User: How can a nanobody grip a surface that mixes oily and aromatic side chains with acidic groups and exposed backbone? My target is an antitoxin from the Enterobacter cloacae complex.

Target sequence: MKSYITVHSCIIGSGNDFEIDYSSDCMHFEKRDKAIKHGLKNQGSDDFNVGVVDDGRLVSLDWMNEVVSSDPDELHKIELAIGLND

Starting nanobody: QVQLQESGGGLVQAGGSLRLSCAASGNISSYPRFGWYRQAPGKEREFVASINYVDYTDYADSVKGRFTISRDNAKNTVYLQMNSLKPEDTAVYYCAVRTRPPILGGDYFDYWGQGTQVTVSS

Computed backbone of the complex, before any changes:
Amino acid sequence: MKSYITVHSCIIGSGNDFEIDYSSDCMHFEKRDKAIKHGLKNQGSDDFNVGVVDDGRLVSLDWMNEVVSSDPDELHKIELAIGLND
Amino acid sequence: QVQLQESGGGLVQAGGSLRLSCAASGNISSYPRFGWYRQAPGKEREFVASINYVDYTDYADSVKGRFTISRDNAKNTVYLQMNSLKPEDTAVYYCAVRTRPPILGGDYFDYWGQGTQVTVSS
Repeated sequence: MKSYITVHSCIIGSGNDFEIDYSSDCMHFEKRDKAIKHGLKNQGSDDFNVGVVDDGRLVSLDWMNEVVSSDPDELHKIELAIGLND
Repeated sequence: QVQLQESGGGLVQAGGSLRLSCAASGNISSYPRFGWYRQAPGKEREFVASINYVDYTDYADSVKGRFTISRDNAKNTVYLQMNSLKPEDTAVYYCAVRTRPPILGGDYFDYWGQGTQVTVSS
């Protein structure tokens, strides 16, 4: 069963070396459009993607219905950073 | 595959104003973030301003209150209004775009313009 979350990105650091701090309120939506509306409402100064969650795992990130990442290793790191299964 | 072209640079006296423009080849209304950076001779490129998808803006402390980033989606152009210019603002100014939100290990901005020179005389 798929659900949709918002995954926010904040830049930390300066110069050529920076880190991206990922966060999510981990609110699950049944439809992508509802996650998009939630993300836009709560975006603030960050950027965000919609995260697709399948069976408790983050399986993709997209921006406005276009896939940004489906790399399992990258997604697993983000999954841990946002505490998806805490 | 996004091409950015800056314009509006030039020579201006301290206290003066300039407006930089950044024309984009893609549809800017779909991109999550634009930014302006600058680089003075012998220094590293530094952040100046950014604007995100919902028009929240962020500025370097050194320009806050004097510079304003904006965009006009109809003209497919991003602007930097620079007021109360100081000799320290002398640099090549670059616009940059993020066509997708940032992912681990990547650069924050995907595409960069070639730059426009701004020179502020005392």

Expert: It has to cover nonpolar patches while giving partners to the polar groups it takes out of water. All structures and binding outcomes here are computed, and none has been tested by experiment. Numbering runs sequentially along each chain, with no antibody scheme, and mutations are always in the binder.

User: What happens with Tyr56 to Gln in CDR2 and Gly106 to Ala in CDR3?

Expert: This candidate is predicted to bind much more weakly than the start. Tyr56 originally lies against target Gly44 and Ser45, while Gly106 grazes target Phe18. The mutant cannot be placed reliably, so its contacts offer no explanation.

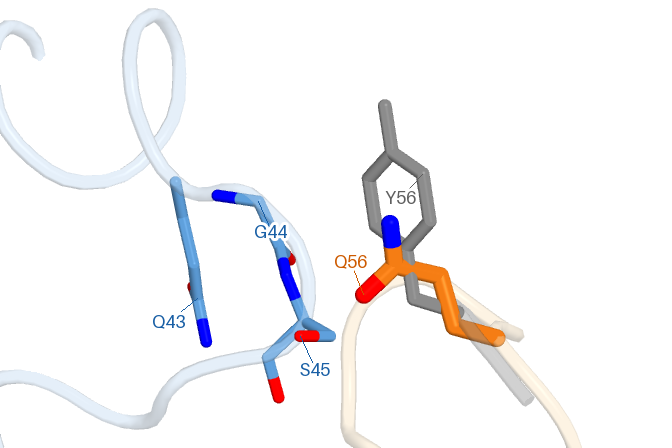
Tyr56 to Gln near target Gln43, Gly44 and Ser45, with the old side chain gray, the new one orange and target residues blue. The close-ups each come from a single predicted structure, whose polar contacts are dashed; a bond that most other predictions lack is treated as absent in the text.

User: What about Pro32 to Met in CDR1 with Tyr53 to Phe in CDR2?

Expert: The pair is predicted to weaken binding, so the start remains the running best. Both original residues touch target Trp63, and Tyr53 also reaches target Leu40 and Met64. No dependable arrangement emerges to show which mutation matters.

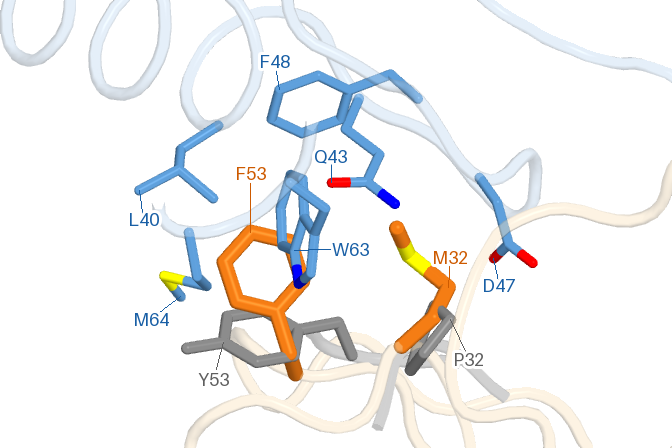
Pro32 to Met and Tyr53 to Phe, with target Leu40, Trp63 and Met64.

User: And Pro102 to Leu with Asp107 to Val, both in CDR3?

Expert: This candidate is predicted to bind much more tightly and becomes the running best. Proline meets target Ser9, Ile20 and Asp47, whereas leucine covers Ile11 and Phe18 and forms a backbone hydrogen bond to Asp47. Position 107 stays peripheral, brushing target Asn16 instead of Phe18. Leucine's nonpolar reach and backbone NH, which proline lacks, may help, though the mutations are not separated.

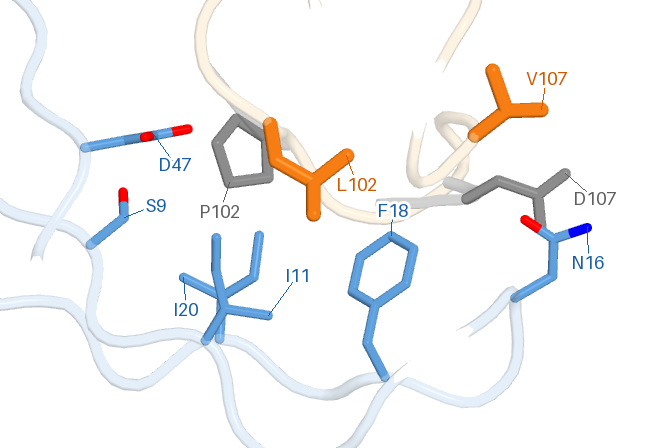
Pro102 to Leu and Asp107 to Val, with target Ile11, Asn16, Phe18 and Asp47.

User: How does Val54 to Ile in CDR2 fare?

Expert: Predicted binding is about the same, so valine stays. Isoleucine keeps the contact with target Gln43 and extends to Gly44, with no evident benefit.

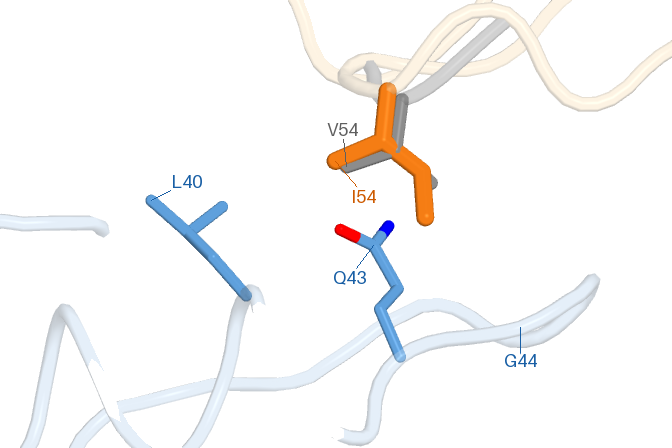
Val54 to Ile beside target Leu40, Gln43 and Gly44.

User: What does Pro32 to Val do?

Expert: It is predicted to weaken binding and is dropped. Either residue touches target Trp63, but binder Tyr108 loses contact with target Ser14 and Gly15. Proline's rigidity may help position the neighboring loops.

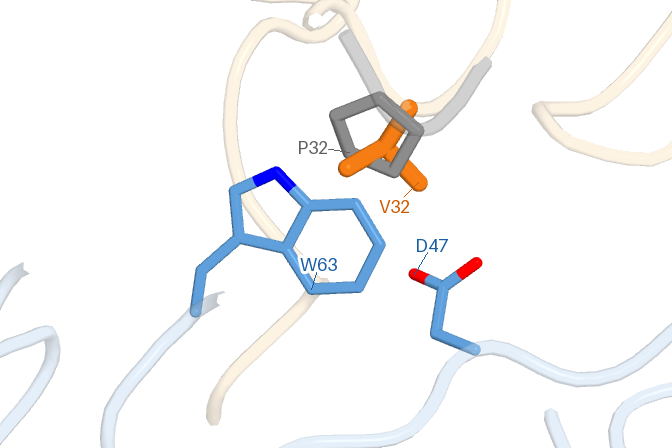
Pro32 to Val near target Asp47 and Trp63.

User: And Leu104 to Arg in CDR3?

Expert: Arginine is predicted to strengthen binding and joins the running best. Leucine rests against target Phe18, Glu19 and Ile20. Arginine hydrogen-bonds to the backbone of target Ile20 and lies against Tyr22, which its own backbone also bonds to. Binder Leu102 gains a backbone hydrogen bond to target Ser9. A long side chain with a polar tip seems to suit this strand.

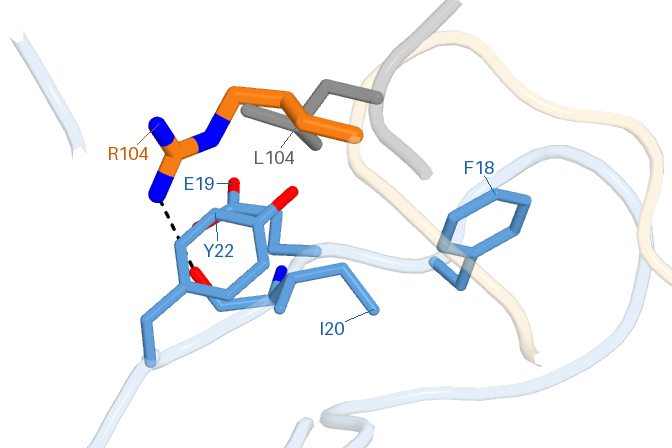
Leu104 to Arg alongside target Phe18, Glu19, Ile20 and Tyr22.

User: What comes of Tyr53 to Ile?

Expert: The candidate is predicted to bind more tightly, so Ile53 is carried forward. It keeps tyrosine's contacts with target Leu40 and Trp63 but gives up Met64, which binder Ser30 now touches. A compact hydrocarbon may fit this nonpolar patch more comfortably.

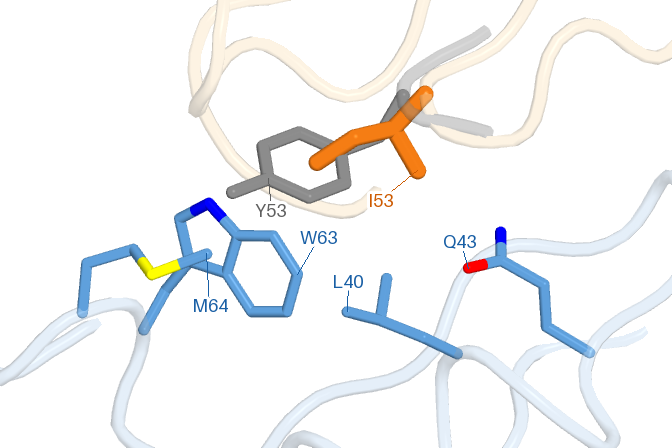
Tyr53 to Ile among target Leu40, Trp63 and Met64.

User: How about Leu102 to Tyr?

Expert: This mutation is predicted to weaken binding greatly. Leucine sits among target Ile11, Phe18 and Ile20, with backbone hydrogen bonds to Ser9 and Asp47. Tyrosine instead meets target Leu61, Ser69 and Ile78 and hydrogen-bonds to Glu74, and the binder shifts. The ring is probably too bulky for leucine's niche.

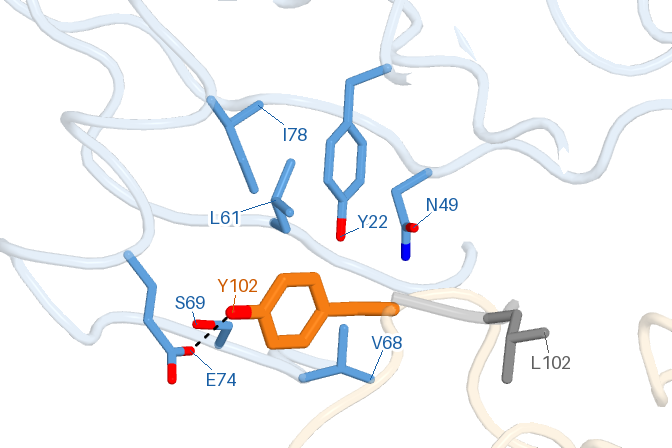
Leu102 to Tyr with target Leu61, Ser69, Glu74 and Ile78.

User: What if Arg100 to Ser accompanies Tyr108 to Gly in CDR3?

Expert: That candidate is predicted to bind far more weakly. Serine loses arginine's hydrogen bond to the target Val67 backbone and only skims Val68. Glycine keeps none of tyrosine's contacts with target Ser14, Gly15 and Phe18. Either truncation could be responsible, or both.

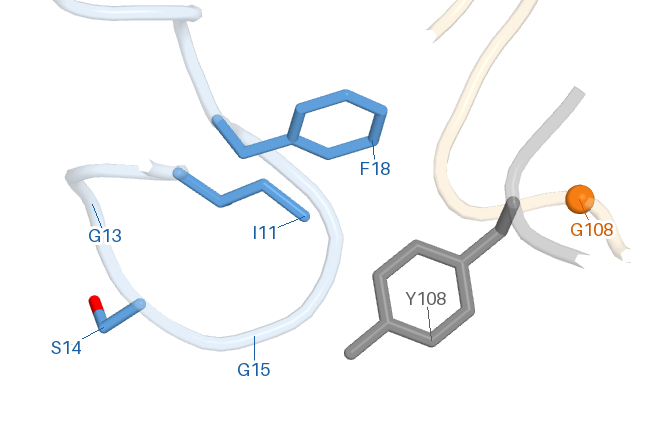
Tyr108 to Gly near target Ser14, Gly15 and Phe18.

User: And Ser30 to Leu in CDR1 with Ile103 to Leu in CDR3?

Expert: Binding is predicted to be essentially unchanged, and neither is kept. Position 30 retains its backbone hydrogen bond to target Trp63 and its contact with Met64. Position 103 trades target Val68 for Tyr22 and Leu61, perhaps an even exchange.

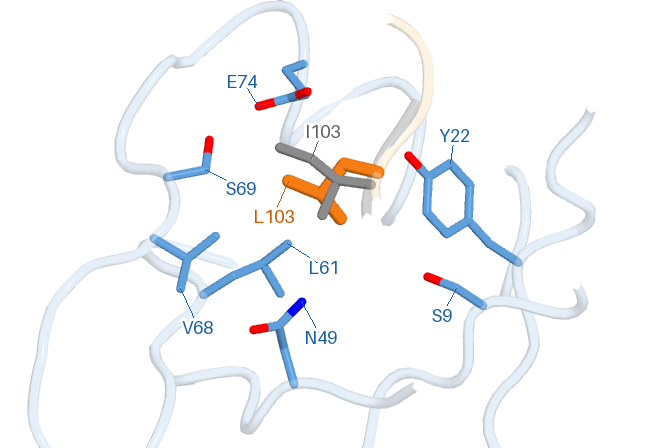
Ile103 to Leu among target Tyr22, Leu61 and Val68.

User: What is the effect of Arg98 to Ser in CDR3?

Expert: With serine, the nanobody is predicted to bind more weakly. In the running best, Arg98 forms a salt bridge with target Asp47, while serine makes no lasting contact. Binder Arg33 takes up a bridge to that aspartate, apparently without making up the loss.

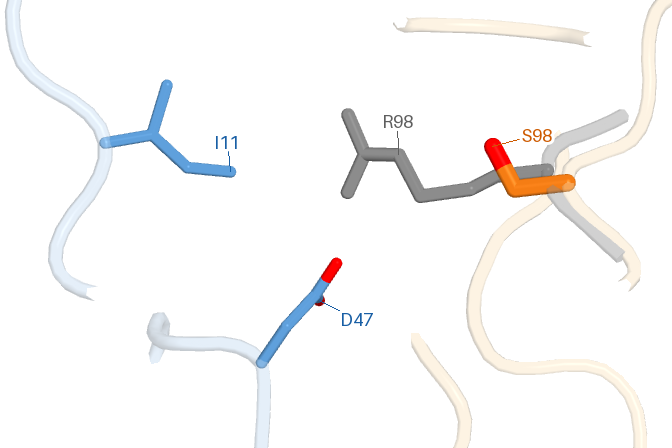
Arg98 to Ser near target Ile11 and Asp47.

User: What about Ser30 to Arg?

Expert: Predicted binding holds level, so serine stays. Arginine preserves the existing contacts and adds a hydrogen bond to the target Met64 backbone. The bond to target Trp63 uses the binder's backbone, which may explain why serine, leucine and arginine all serve.

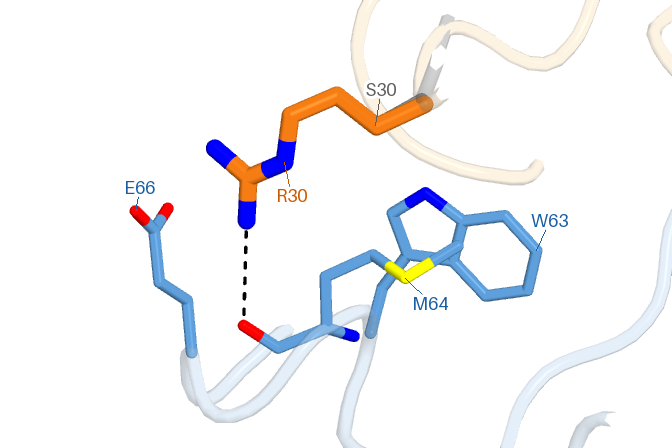
Ser30 to Arg beside target Trp63 and Met64.

User: How do Ile53 to Val and Leu102 to Ile fare together?

Expert: They are predicted to weaken binding. Valine still touches target Leu40 but no longer Trp63. Ile102 retains leucine's contacts and also presses against target Asp47. The shorter reach at 53 is a plausible cause, but it is not isolated.

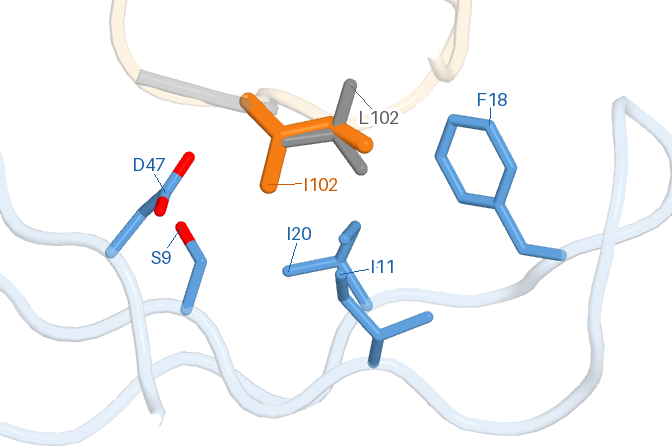
Leu102 to Ile among target Ile11, Phe18, Ile20 and Asp47.

User: And Arg98 to Lys with Leu102 to Tyr?

Expert: This candidate is predicted to bind much more weakly. Its placement is too uncertain to say whether the bridge to target Asp47 or leucine's nonpolar contacts survive. The result agrees with Tyr102 alone, so it says little about lysine.

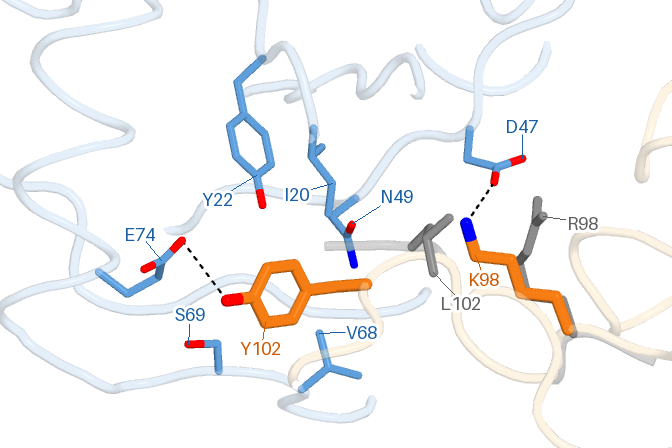
Arg98 to Lys and Leu102 to Tyr, with target Ile20, Tyr22, Asp47 and Glu74.

User: What does Arg100 to Lys do?

Expert: It leaves predicted binding much as it is, and arginine stays. Lysine keeps the contact with target Val68 but loses the hydrogen bond to the Val67 backbone, suggesting that this bond is dispensable.

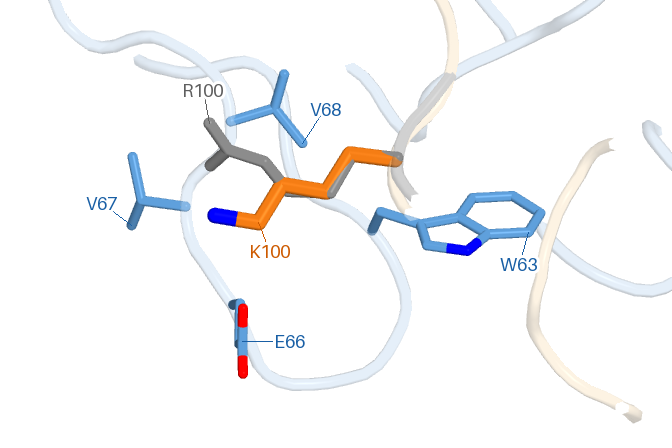
Arg100 to Lys beside target Val67 and Val68.

User: How about Arg98 to Phe?

Expert: Phenylalanine is predicted to weaken binding sharply. The salt bridge with target Asp47 gives way to a glancing touch, and binder Pro101 and Leu102 also lose their links to that aspartate. A bulky, uncharged ring may disturb its neighbors as well as removing the charge pair.

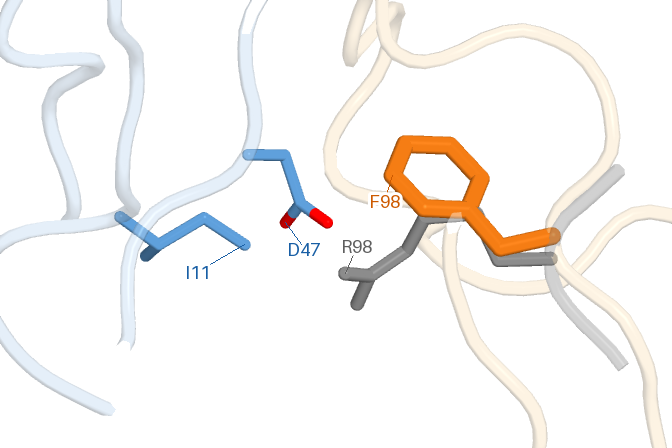
Arg98 to Phe near target Ile11 and Asp47.

User: And Pro101 to Ile in CDR3?

Expert: The mutant is predicted to bind far more weakly. Both residues touch target Asp47, Phe48, Asn49 and Trp63, so those contacts do not explain it. However, binder Leu102 loses its hold on target Ser9 and Ile11, hinting that proline sets the loop's shape.

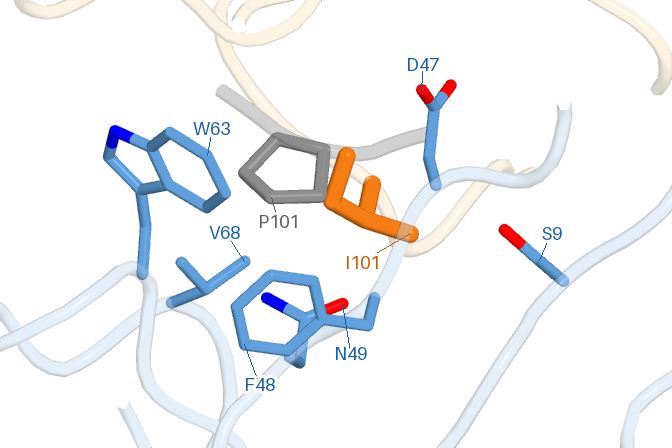
Pro101 to Ile against target Asp47, Phe48, Asn49 and Trp63.

User: What happens with Pro101 to Glu and Tyr108 to Phe?

Expert: Together they are predicted to weaken binding greatly, and no trustworthy bound structure emerges. Glutamate replaces a rigid ring with a negative charge near target Asp47, while phenylalanine removes the hydroxyl from a residue touching target Ser14, Gly15 and Phe18. Repulsion and altered loop shape are plausible, but neither mutation is assessed alone.

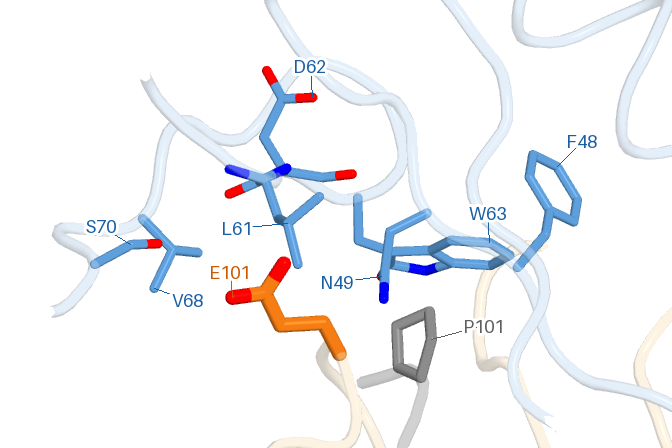
Pro101 to Glu with target Phe48, Asn49 and Trp63.

User: Which design comes out best overall?

Expert: It carries Tyr53 to Ile, Pro102 to Leu, Leu104 to Arg and Asp107 to Val. Its interface is modeled with confidence, and it is predicted to bind much more tightly than the start.

Final sequence: QVQLQESGGGLVQAGGSLRLSCAASGNISSYPRFGWYRQAPGKEREFVASINIVDYTDYADSVKGRFTISRDNAKNTVYLQMNSLKPEDTAVYYCAVRTRPLIRGGVYFDYWGQGTQVTVSS

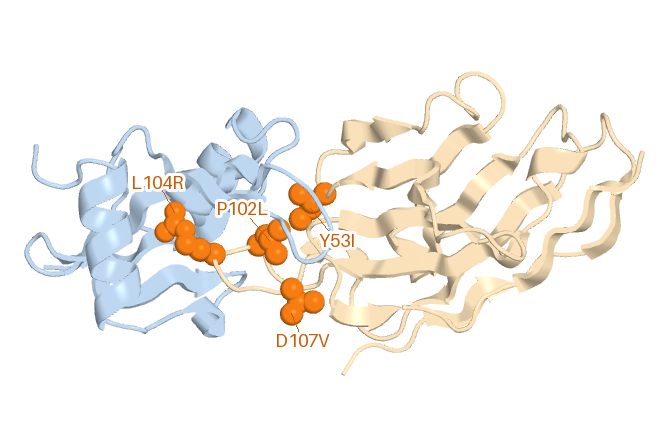
The whole final complex, with the target pale blue, the binder pale orange and side chains that differ from the start as orange spheres.

User: What does this target want from a binder?

Expert: The predictions favor a CDR3 that combines nonpolar contact with backbone hydrogen bonding along the target's strands. That means rigid Pro101 against target Phe48 and Trp63, aliphatic Leu102 among target Ile11, Phe18 and Ile20, and long, polar Arg104 along target Ile20 and Tyr22. They also favor positive Arg98 opposite target Asp47 and, in CDR2, nonpolar Ile53 spanning target Leu40 and Trp63. Binder Tyr56 and Tyr108 seem worth keeping, though the evidence comes only from paired mutations.

Binder positions 30, 54, 100 and 103 tolerate some substitutions without predicted gain. The changes to avoid are tyrosine at 102, replacing proline at 32 or 101, and removing the charge at 98, especially with an aromatic ring.